Side-chain replacements in a nanobody against an ABM domain-containing protein

The starting design was a nanobody (VHH) modelled against an ABM domain-containing protein from the Terrabacteria group. Its CDR1 and CDR2 lay along one target helix, while CDR3 reached across to the neighbouring strands and another helix. All structures and outcomes described here were computed, not measured in an experiment.

Target sequence: MLHVRFQRVRPDKVERLRAWMTELAGRADEVRETFAQEGVHAEKAWLIHTADGVVLAYALIVDDIDAAFAAHRASTLPIDHEHAAVMQEIDGGPLDVEQIWEMLAKE

Starting design: QVQLQESGGGLVQAGGSLRLSCAASGSTVSDLDIGWYRQAPGKQRELVAVIVGSYIKYADSVKGRFTISRDNAKNTVYLQMDSLRPEDTAVYYCNAAREYGSPREYWGQGTQVTVSS

Modelled complex:
């Protein structure tokens, strides 16, 4: 299934987030390990630059989002704890987002 | 706006049982991903159990002794703790989150569990 999440990014933390994403790229084996634990197959993230600030958009292709979340909360992998800490550090607040369409090509 | 209130802690002898309750307000527990954590003096807070939709996970140290459950009618999550050991002594915290990957989570104030030998 496709899962997408949004959050505002504190303006003074955008470079921290970029640095973290660069670090993740250098730790691919650890990323694949947590993907396997969570049933995640692909992940992509964007910075959306607007007049009112920066938004992080985070997209996942995942078997089951509830199973992934349960696995993430139970994870003992350092990279998962580090990632959660970065997401808290950069957090500029929620967005009011409404999903208005979803369709799967297969049953 | 989500508030969590733990109860049910206390002093119990080894081998005994306690049931902890986490009452939620400001949201229904069926819309929350609830976990129990504990922190012993001088140690890091650790996961005990989590319930996310229909999925339940336990720490290895408590499997077979502890059971997490949800009662939607009472808007409450429980942690049944059986066969308690002195090493289970800790402050137990209820934690809730709404969405995978989001930094926003809610904590209760904690309830003390003391297991005497």
């Amino acid at each position: 299934m496709l899962h997408v999440r949004f959050q505002r990014v504190r303006p003074d933390k955008v470079e921290r987030l970029r640095a973290w994403m660069t670090e993740l790229a250098g730790r691919a084996d650890e990323v694949r390990e947590t993907f396997a634990q969570e049933g995640v197959h692909a992940e992509k993230a964007w910075l959306i630059h607007t007049a009112d600030g920066v938004v992080l958009a985070y997209a996942l292709i995942v078997d089951d989002i509830d199973a992934a979340f349960a696995a993430h909360r139970a994870s003992t992998l350092p990279i998962d704890h580090e990632h959660a800490a970065v997401m808290q550090e950069i957090d500029g607040g929620p967005l009011d987002v409404e999903q208005i369409w979803e369709m799967l090509a297969k049953e | 706006q989500v508030q969590l209130q733990e109860s049910g802690g206390g002093l119990v002898q080894a081998g005994g049982s306690l049931r902890l309750s986490c009452a939620a307000s400001g949201s229904t527990v069926s819309d929350l991903d609830i976990g129990w954590y504990r922190q012993a003096p001088g140690k890091q807070r650790e996961l005990v159990a989590v319930i996310v939709g229909s999925y339940i996970k336990y720490a290895d140290s408590v499997k077979g002794r502890f059971t997490i459950s949800r009662d939607n009618a009472k808007n409450t999550v429980y942690l049944q703790m059986d066969s308690l050991r002195p090493e289970d002594t800790a402050v137990y915290y209820c934690n809730a989150a709404r969405e995978y990957g989001s930094p926003r989570e809610y904590w209760g104030q904690g309830t003390q569990v003391t297991v005497s030998s």

Residues are numbered sequentially along each chain, not by an antibody scheme. The binder's D33, L47, V50, V52, Y55, K57, N95 and A97 covered the target's mostly helical stretch from D64 to A74. In CDR3, Y100 sat among the target's L60, I65, A68, F69 and H72 and hydrogen-bonded to its E38, and E105 hydrogen-bonded to its Q88. Each step was made from and compared with the reference, meaning the best design so far.

The first step, V50W in CDR2, gave a predicted loss in binding. Valine had rested against the target's R73, whereas tryptophan could not be placed reliably. The large indole may have been hard to fit beside the helix.

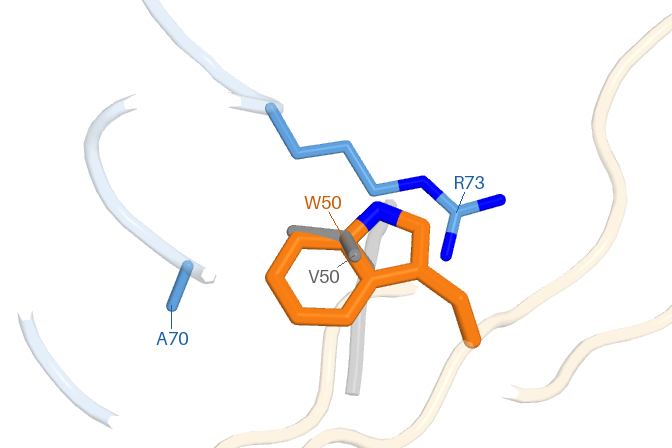
V50W near target A70 and R73, with the old side chain in gray, the new one in orange and target residues in blue. Dashes in these pictures mark polar contacts in a single prediction; the text goes by what most predictions agree on, which may be fewer bonds.

With V50Y at the same position, predicted binding was much weaker. No dependable arrangement replaced the valine's contact with target R73. Neither aromatic ring seemed to suit this site, though size alone could not explain why tyrosine fared worse than the larger tryptophan.

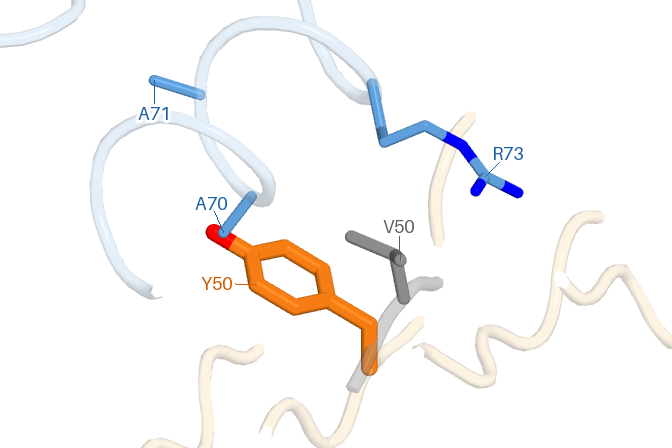
V50Y with target A70, A71 and R73.

The CDR3 replacement P103R produced a large predicted loss. Proline had nestled among the target's Q7, M87, Q88 and D91, and the arginine's position was uncertain. A long, charged side chain probably could not reproduce the ring's compact fit.

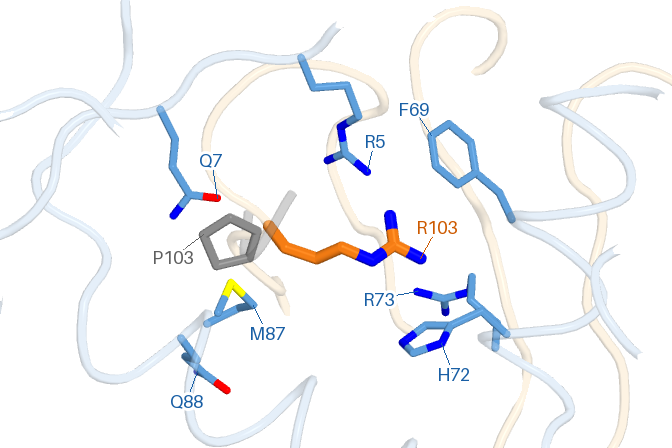
P103R with target residues including Q7, M87 and Q88.

P103N was also expected to be a much weaker binder. Asparagine is far smaller than arginine, yet it too had no well-defined place against the target around M87. This suggested that proline's nonpolar ring or its restraint on the backbone mattered.

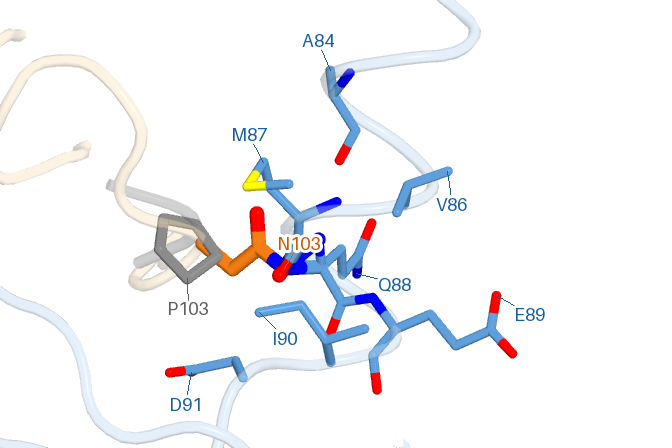
P103N with target residues including A84, M87, Q88 and D91.

After G101I, also in CDR3, predicted binding was far weaker. The glycine backbone had hydrogen-bonded to the target's R5, while the variant's contacts could not be established. Glycine permits close approaches and backbone angles that a branched residue resists, and the loop may have needed either.

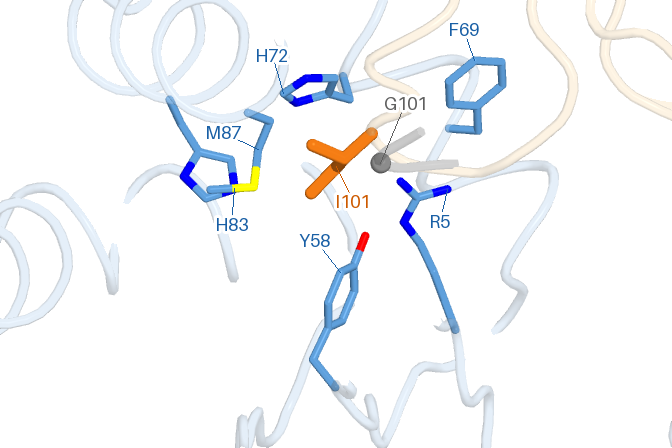
G101I with target residues including R5, Y58 and H72.

V52R in CDR2 brought a predicted loss. Valine had lain against the target's D66, F69 and A70. Arginine might in principle have paired with that aspartate, but it had no reliable placement, perhaps because the site left little room for a long side chain.

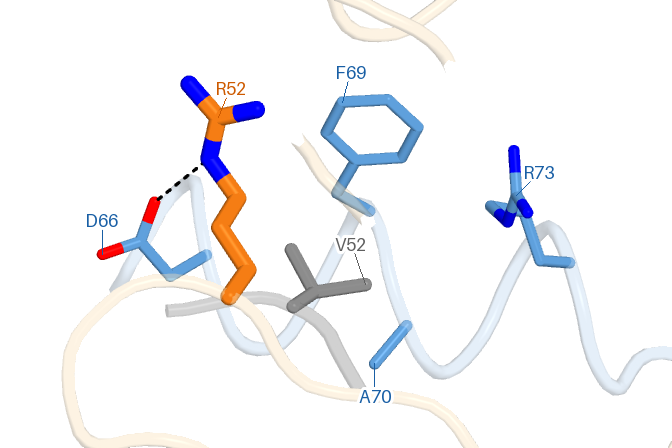
V52R with target D66, F69, A70 and R73.

With R104N in CDR3, predicted binding was weaker. Arginine had formed a salt bridge with the target's D91 and leaned on its P94. The variant's geometry was uncertain, but a short, neutral asparagine could not have supplied that charge pair.

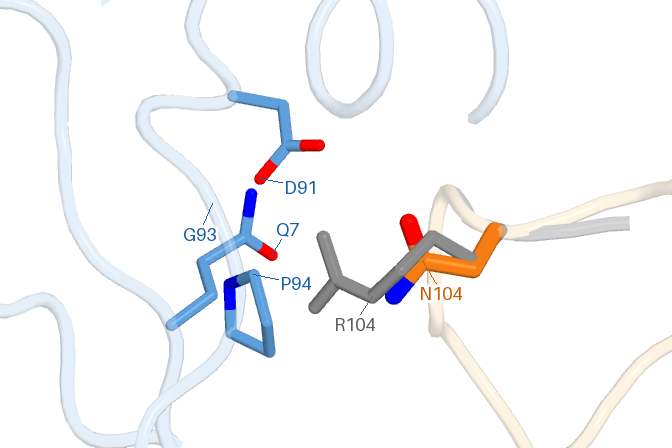
R104N with target Q7, D91, G93 and P94.

P103V resulted in a large predicted loss. Valine is nonpolar and close to proline in size, yet it found no settled position to match the ring's seat among target Q7, M87, Q88 and D91. Hydrophobic bulk alone therefore appeared insufficient, which pointed to the shape of the ring or the way it fixes the backbone.

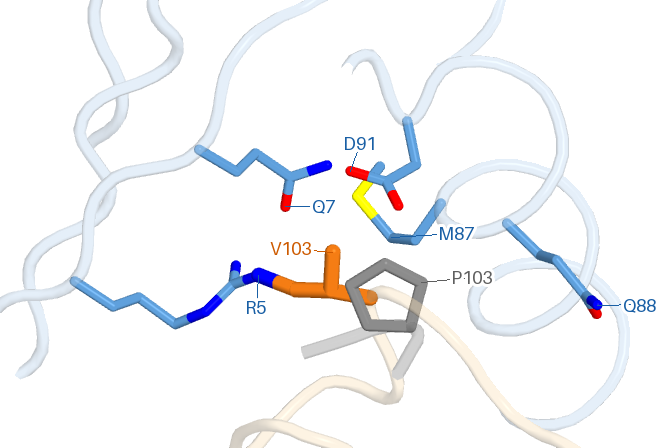
P103V with target R5, Q7, M87, Q88 and D91.

E99F, earlier in the same loop, led to much weaker predicted binding. Glutamate had lain against the target's R5, and no trustworthy position emerged for phenylalanine. A bulky nonpolar ring was plausibly a poor substitute for an acid beside this basic residue.

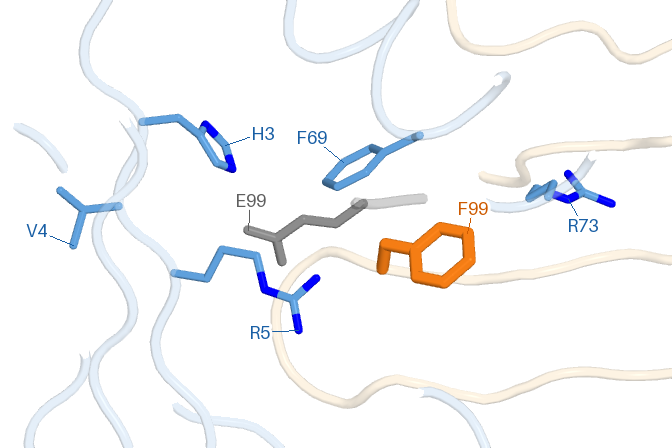
E99F with target residues including H3, R5 and F69.

The R104K variant was expected to be a weaker binder. Lysine kept the positive charge, but its placement was too uncertain to show whether the salt bridge to target D91 survived. Since asparagine had also fallen short, the site may depend on arginine's reach and its flat guanidinium group, which can donate several hydrogen bonds.

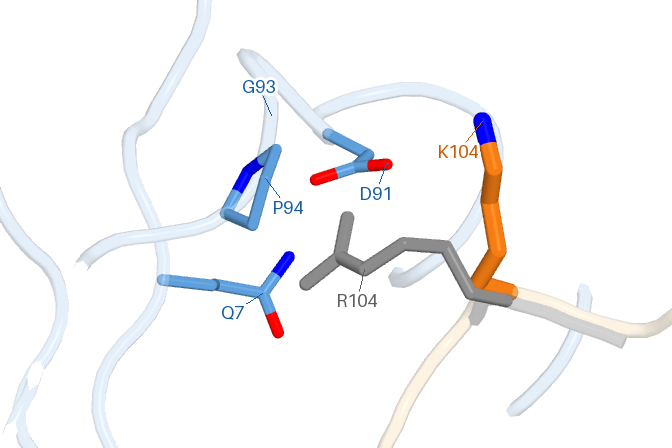
R104K with target Q7, D91, G93 and P94.

The next step combined I34F in CDR1 with V50L in CDR2 and gave a predicted loss. The binder's I34 had only grazed the target's R73, while V50 had rested against it, and neither new side chain could be located with confidence. Both replacements added bulk, which may have disturbed this surface, but their effects could not be separated.

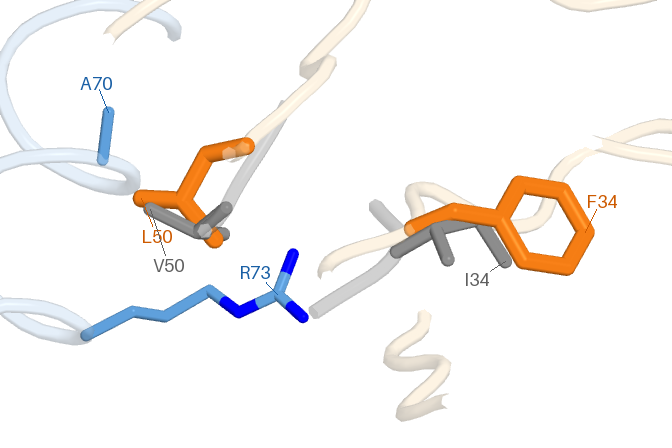
V50L and I34F with target A70 and R73.

G101R made predicted binding weaker. No dependable contacts took the place of the glycine's backbone hydrogen bond to target R5. The loss was smaller than with isoleucine, consistent with a loop that prefers glycine and particularly resists branching next to the backbone.

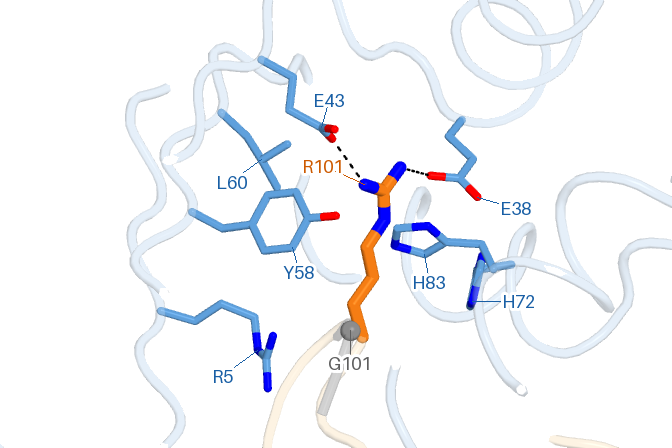
G101R with target residues including R5, E38, E43 and Y58.

D33S in CDR1 produced a large predicted gain and became the reference. Aspartate had lain against the target's F69 and made a backbone hydrogen bond to its R73. Serine kept both interactions, and it also pressed against R73 and formed a further hydrogen bond to it. The binder's framework residue Y37 gained a hydrogen bond to the same arginine. An acid might seem the natural partner for R73, but the aspartate had made no salt bridge, and the smaller hydroxyl side chain probably let the arginine settle more closely against the binder.

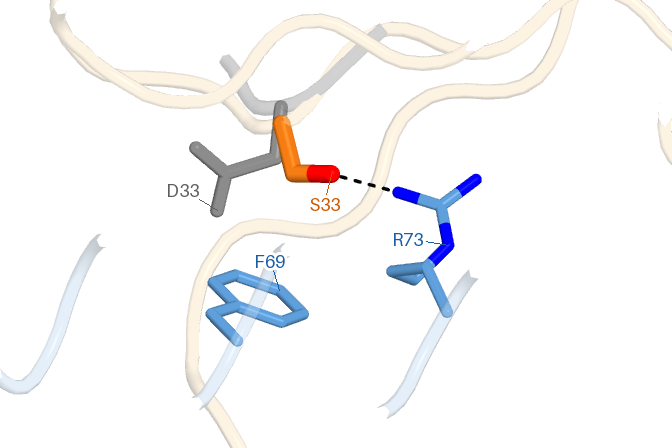
D33S with target F69 and R73.

V52A in CDR2 and E99D in CDR3 were then made together, and predicted binding was stronger. Alanine retained the valine's contacts with target F69 and A70 but gave up the one with D66. Aspartate exchanged the glutamate's contact with target R5 for a hydrogen bond to H3. Elsewhere, the binder's K57 came against target A71 and its Y100 gained a backbone hydrogen bond to target R5, while its Y37 lost the bond to target R73. The shorter side chains may have allowed a closer fit, although neither could be credited alone. Both were carried forward with D33S.

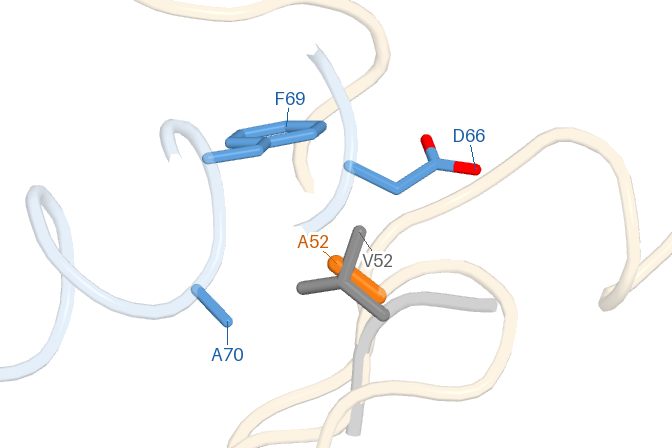
V52A with target D66, F69 and A70.

N95Q, at the base of CDR3, was expected to be a weaker binder. Asparagine and glutamine both hydrogen-bonded to the target's R73, so the contacts did not explain the difference. The extra methylene may have made the same bond harder to form without strain.

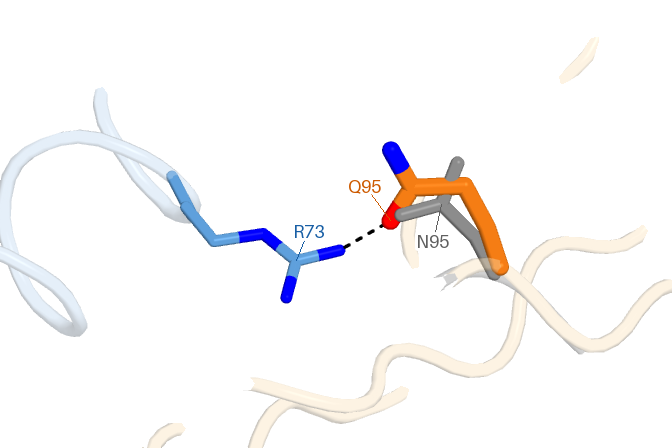
N95Q with target R73.

For G53T in CDR2, the result was a large predicted loss. Glycine had only brushed the target's D66, and the threonine variant had no reliable bound arrangement. With so little direct contact at stake, a likely cause was that the branched residue distorted the CDR2 turn or crowded the helix.

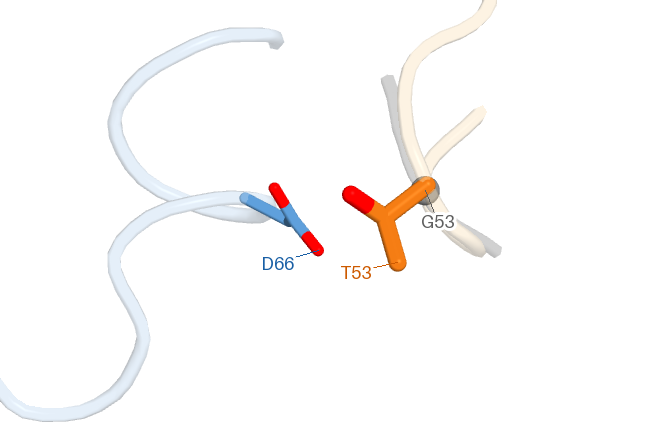
G53T laid onto the earlier design's pose, with target D66.

R98V in CDR3 gave a predicted gain and joined the reference. Both arginine and valine made only marginal contact with the target's F69, but the neighbouring binder residue A97 now lay against target R73. The benefit was therefore probably indirect, perhaps through a small adjustment of the loop or the removal of a positive charge from a loop that approaches the target's R5 and R73.

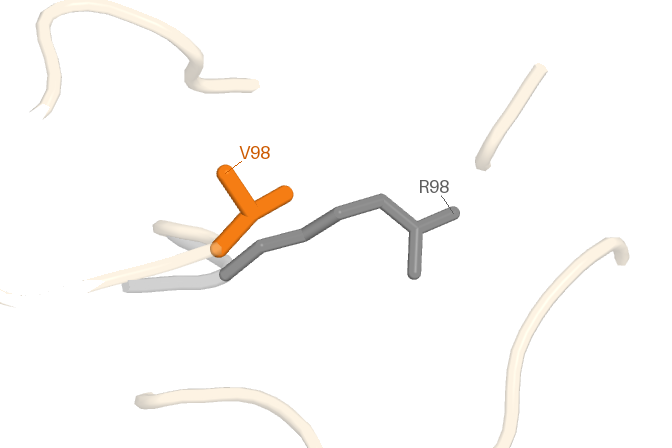
R98V, with no target residue close enough to be drawn.

P103N was tried again on this reference, and predicted binding was again far weaker. This time the asparagine could be placed, touching the target's A84 and hydrogen-bonding to its backbone. The proline's contacts with target Q7, M87, Q88 and D91 were gone, and the new polar bond apparently did not make up for them.

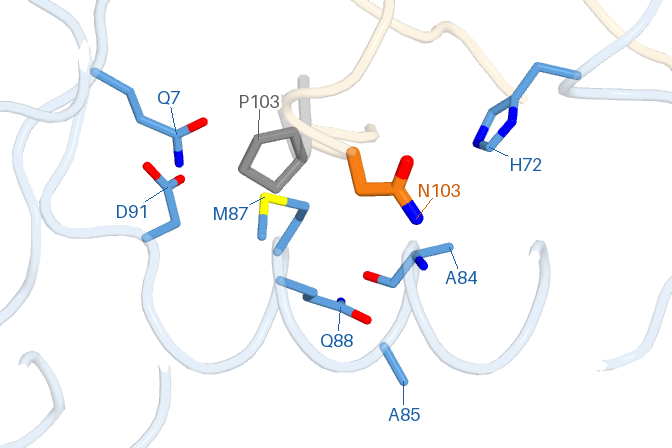
P103N with target residues including Q7, A84, M87, Q88 and D91.

Y100W left predicted binding essentially unchanged, and the reference kept its tyrosine. Tryptophan preserved the backbone hydrogen bond to target R5, the hydrogen bond to E38 and the contacts with L60, I65, A68, F69 and H72. It lay against the target's Y58 and no longer packed against E38. The pocket seemed to accept either aromatic ring, each of which carries a hydrogen-bond donor.

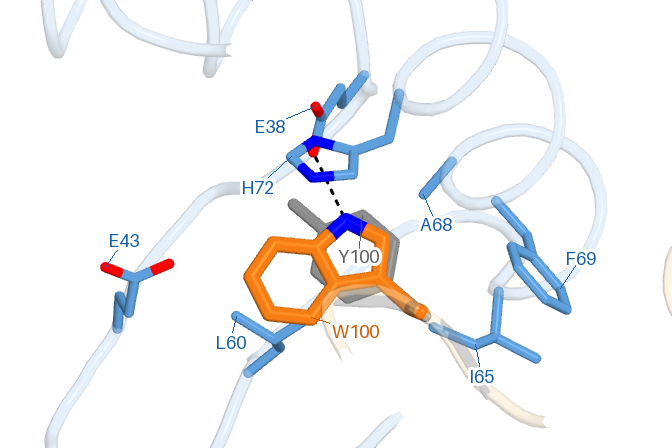
Y100W with target residues including E38, L60, I65, F69 and H72.

The best design overall carried D33S, V52A, R98V and E99D, and it was expected to be a much stronger binder than the starting design. Its interface was modelled with confidence and included the hydrogen bond from the binder's Y37 to the target's R73.

Final design: QVQLQESGGGLVQAGGSLRLSCAASGSTVSDLSIGWYRQAPGKQRELVAVIAGSYIKYADSVKGRFTISRDNAKNTVYLQMDSLRPEDTAVYYCNAAVDYGSPREYWGQGTQVTVSS

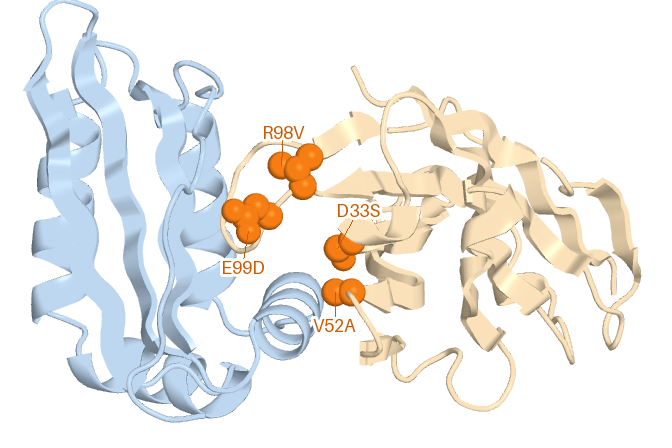
The whole final complex, with the target in pale blue, the binder in pale orange and the side chains that differ from the start as orange spheres.

Taken together, the predictions favoured compact binder side chains around the target's F69, A70 and R73. Serine at 33, the replacement with the largest predicted gain, joined the binder's Y37 and N95 in hydrogen-bonding to that arginine, while V50, A52 and A97 supplied small nonpolar surfaces. The binder's L47, Y55 and K57 covered more of the helix, with Y55 bonding to target D64, but these positions were not varied. Aromatic rings at 50, arginine at 52, threonine in place of G53 and the longer amide at 95 were all disfavoured.

In CDR3, the predictions favoured valine over arginine at 98, an acid at 99 (aspartate was tested only alongside A52), and an aromatic hydrogen-bond donor at 100 to fill the pocket and reach target E38. They also favoured keeping glycine at 101 beside target R5, proline at 103 against target M87 and Q88, and arginine at 104 paired with target D91. The changes to avoid, by these predictions, were phenylalanine at 99 and the loss of G101, P103 or R104, even to such similar residues as valine for proline or lysine for arginine.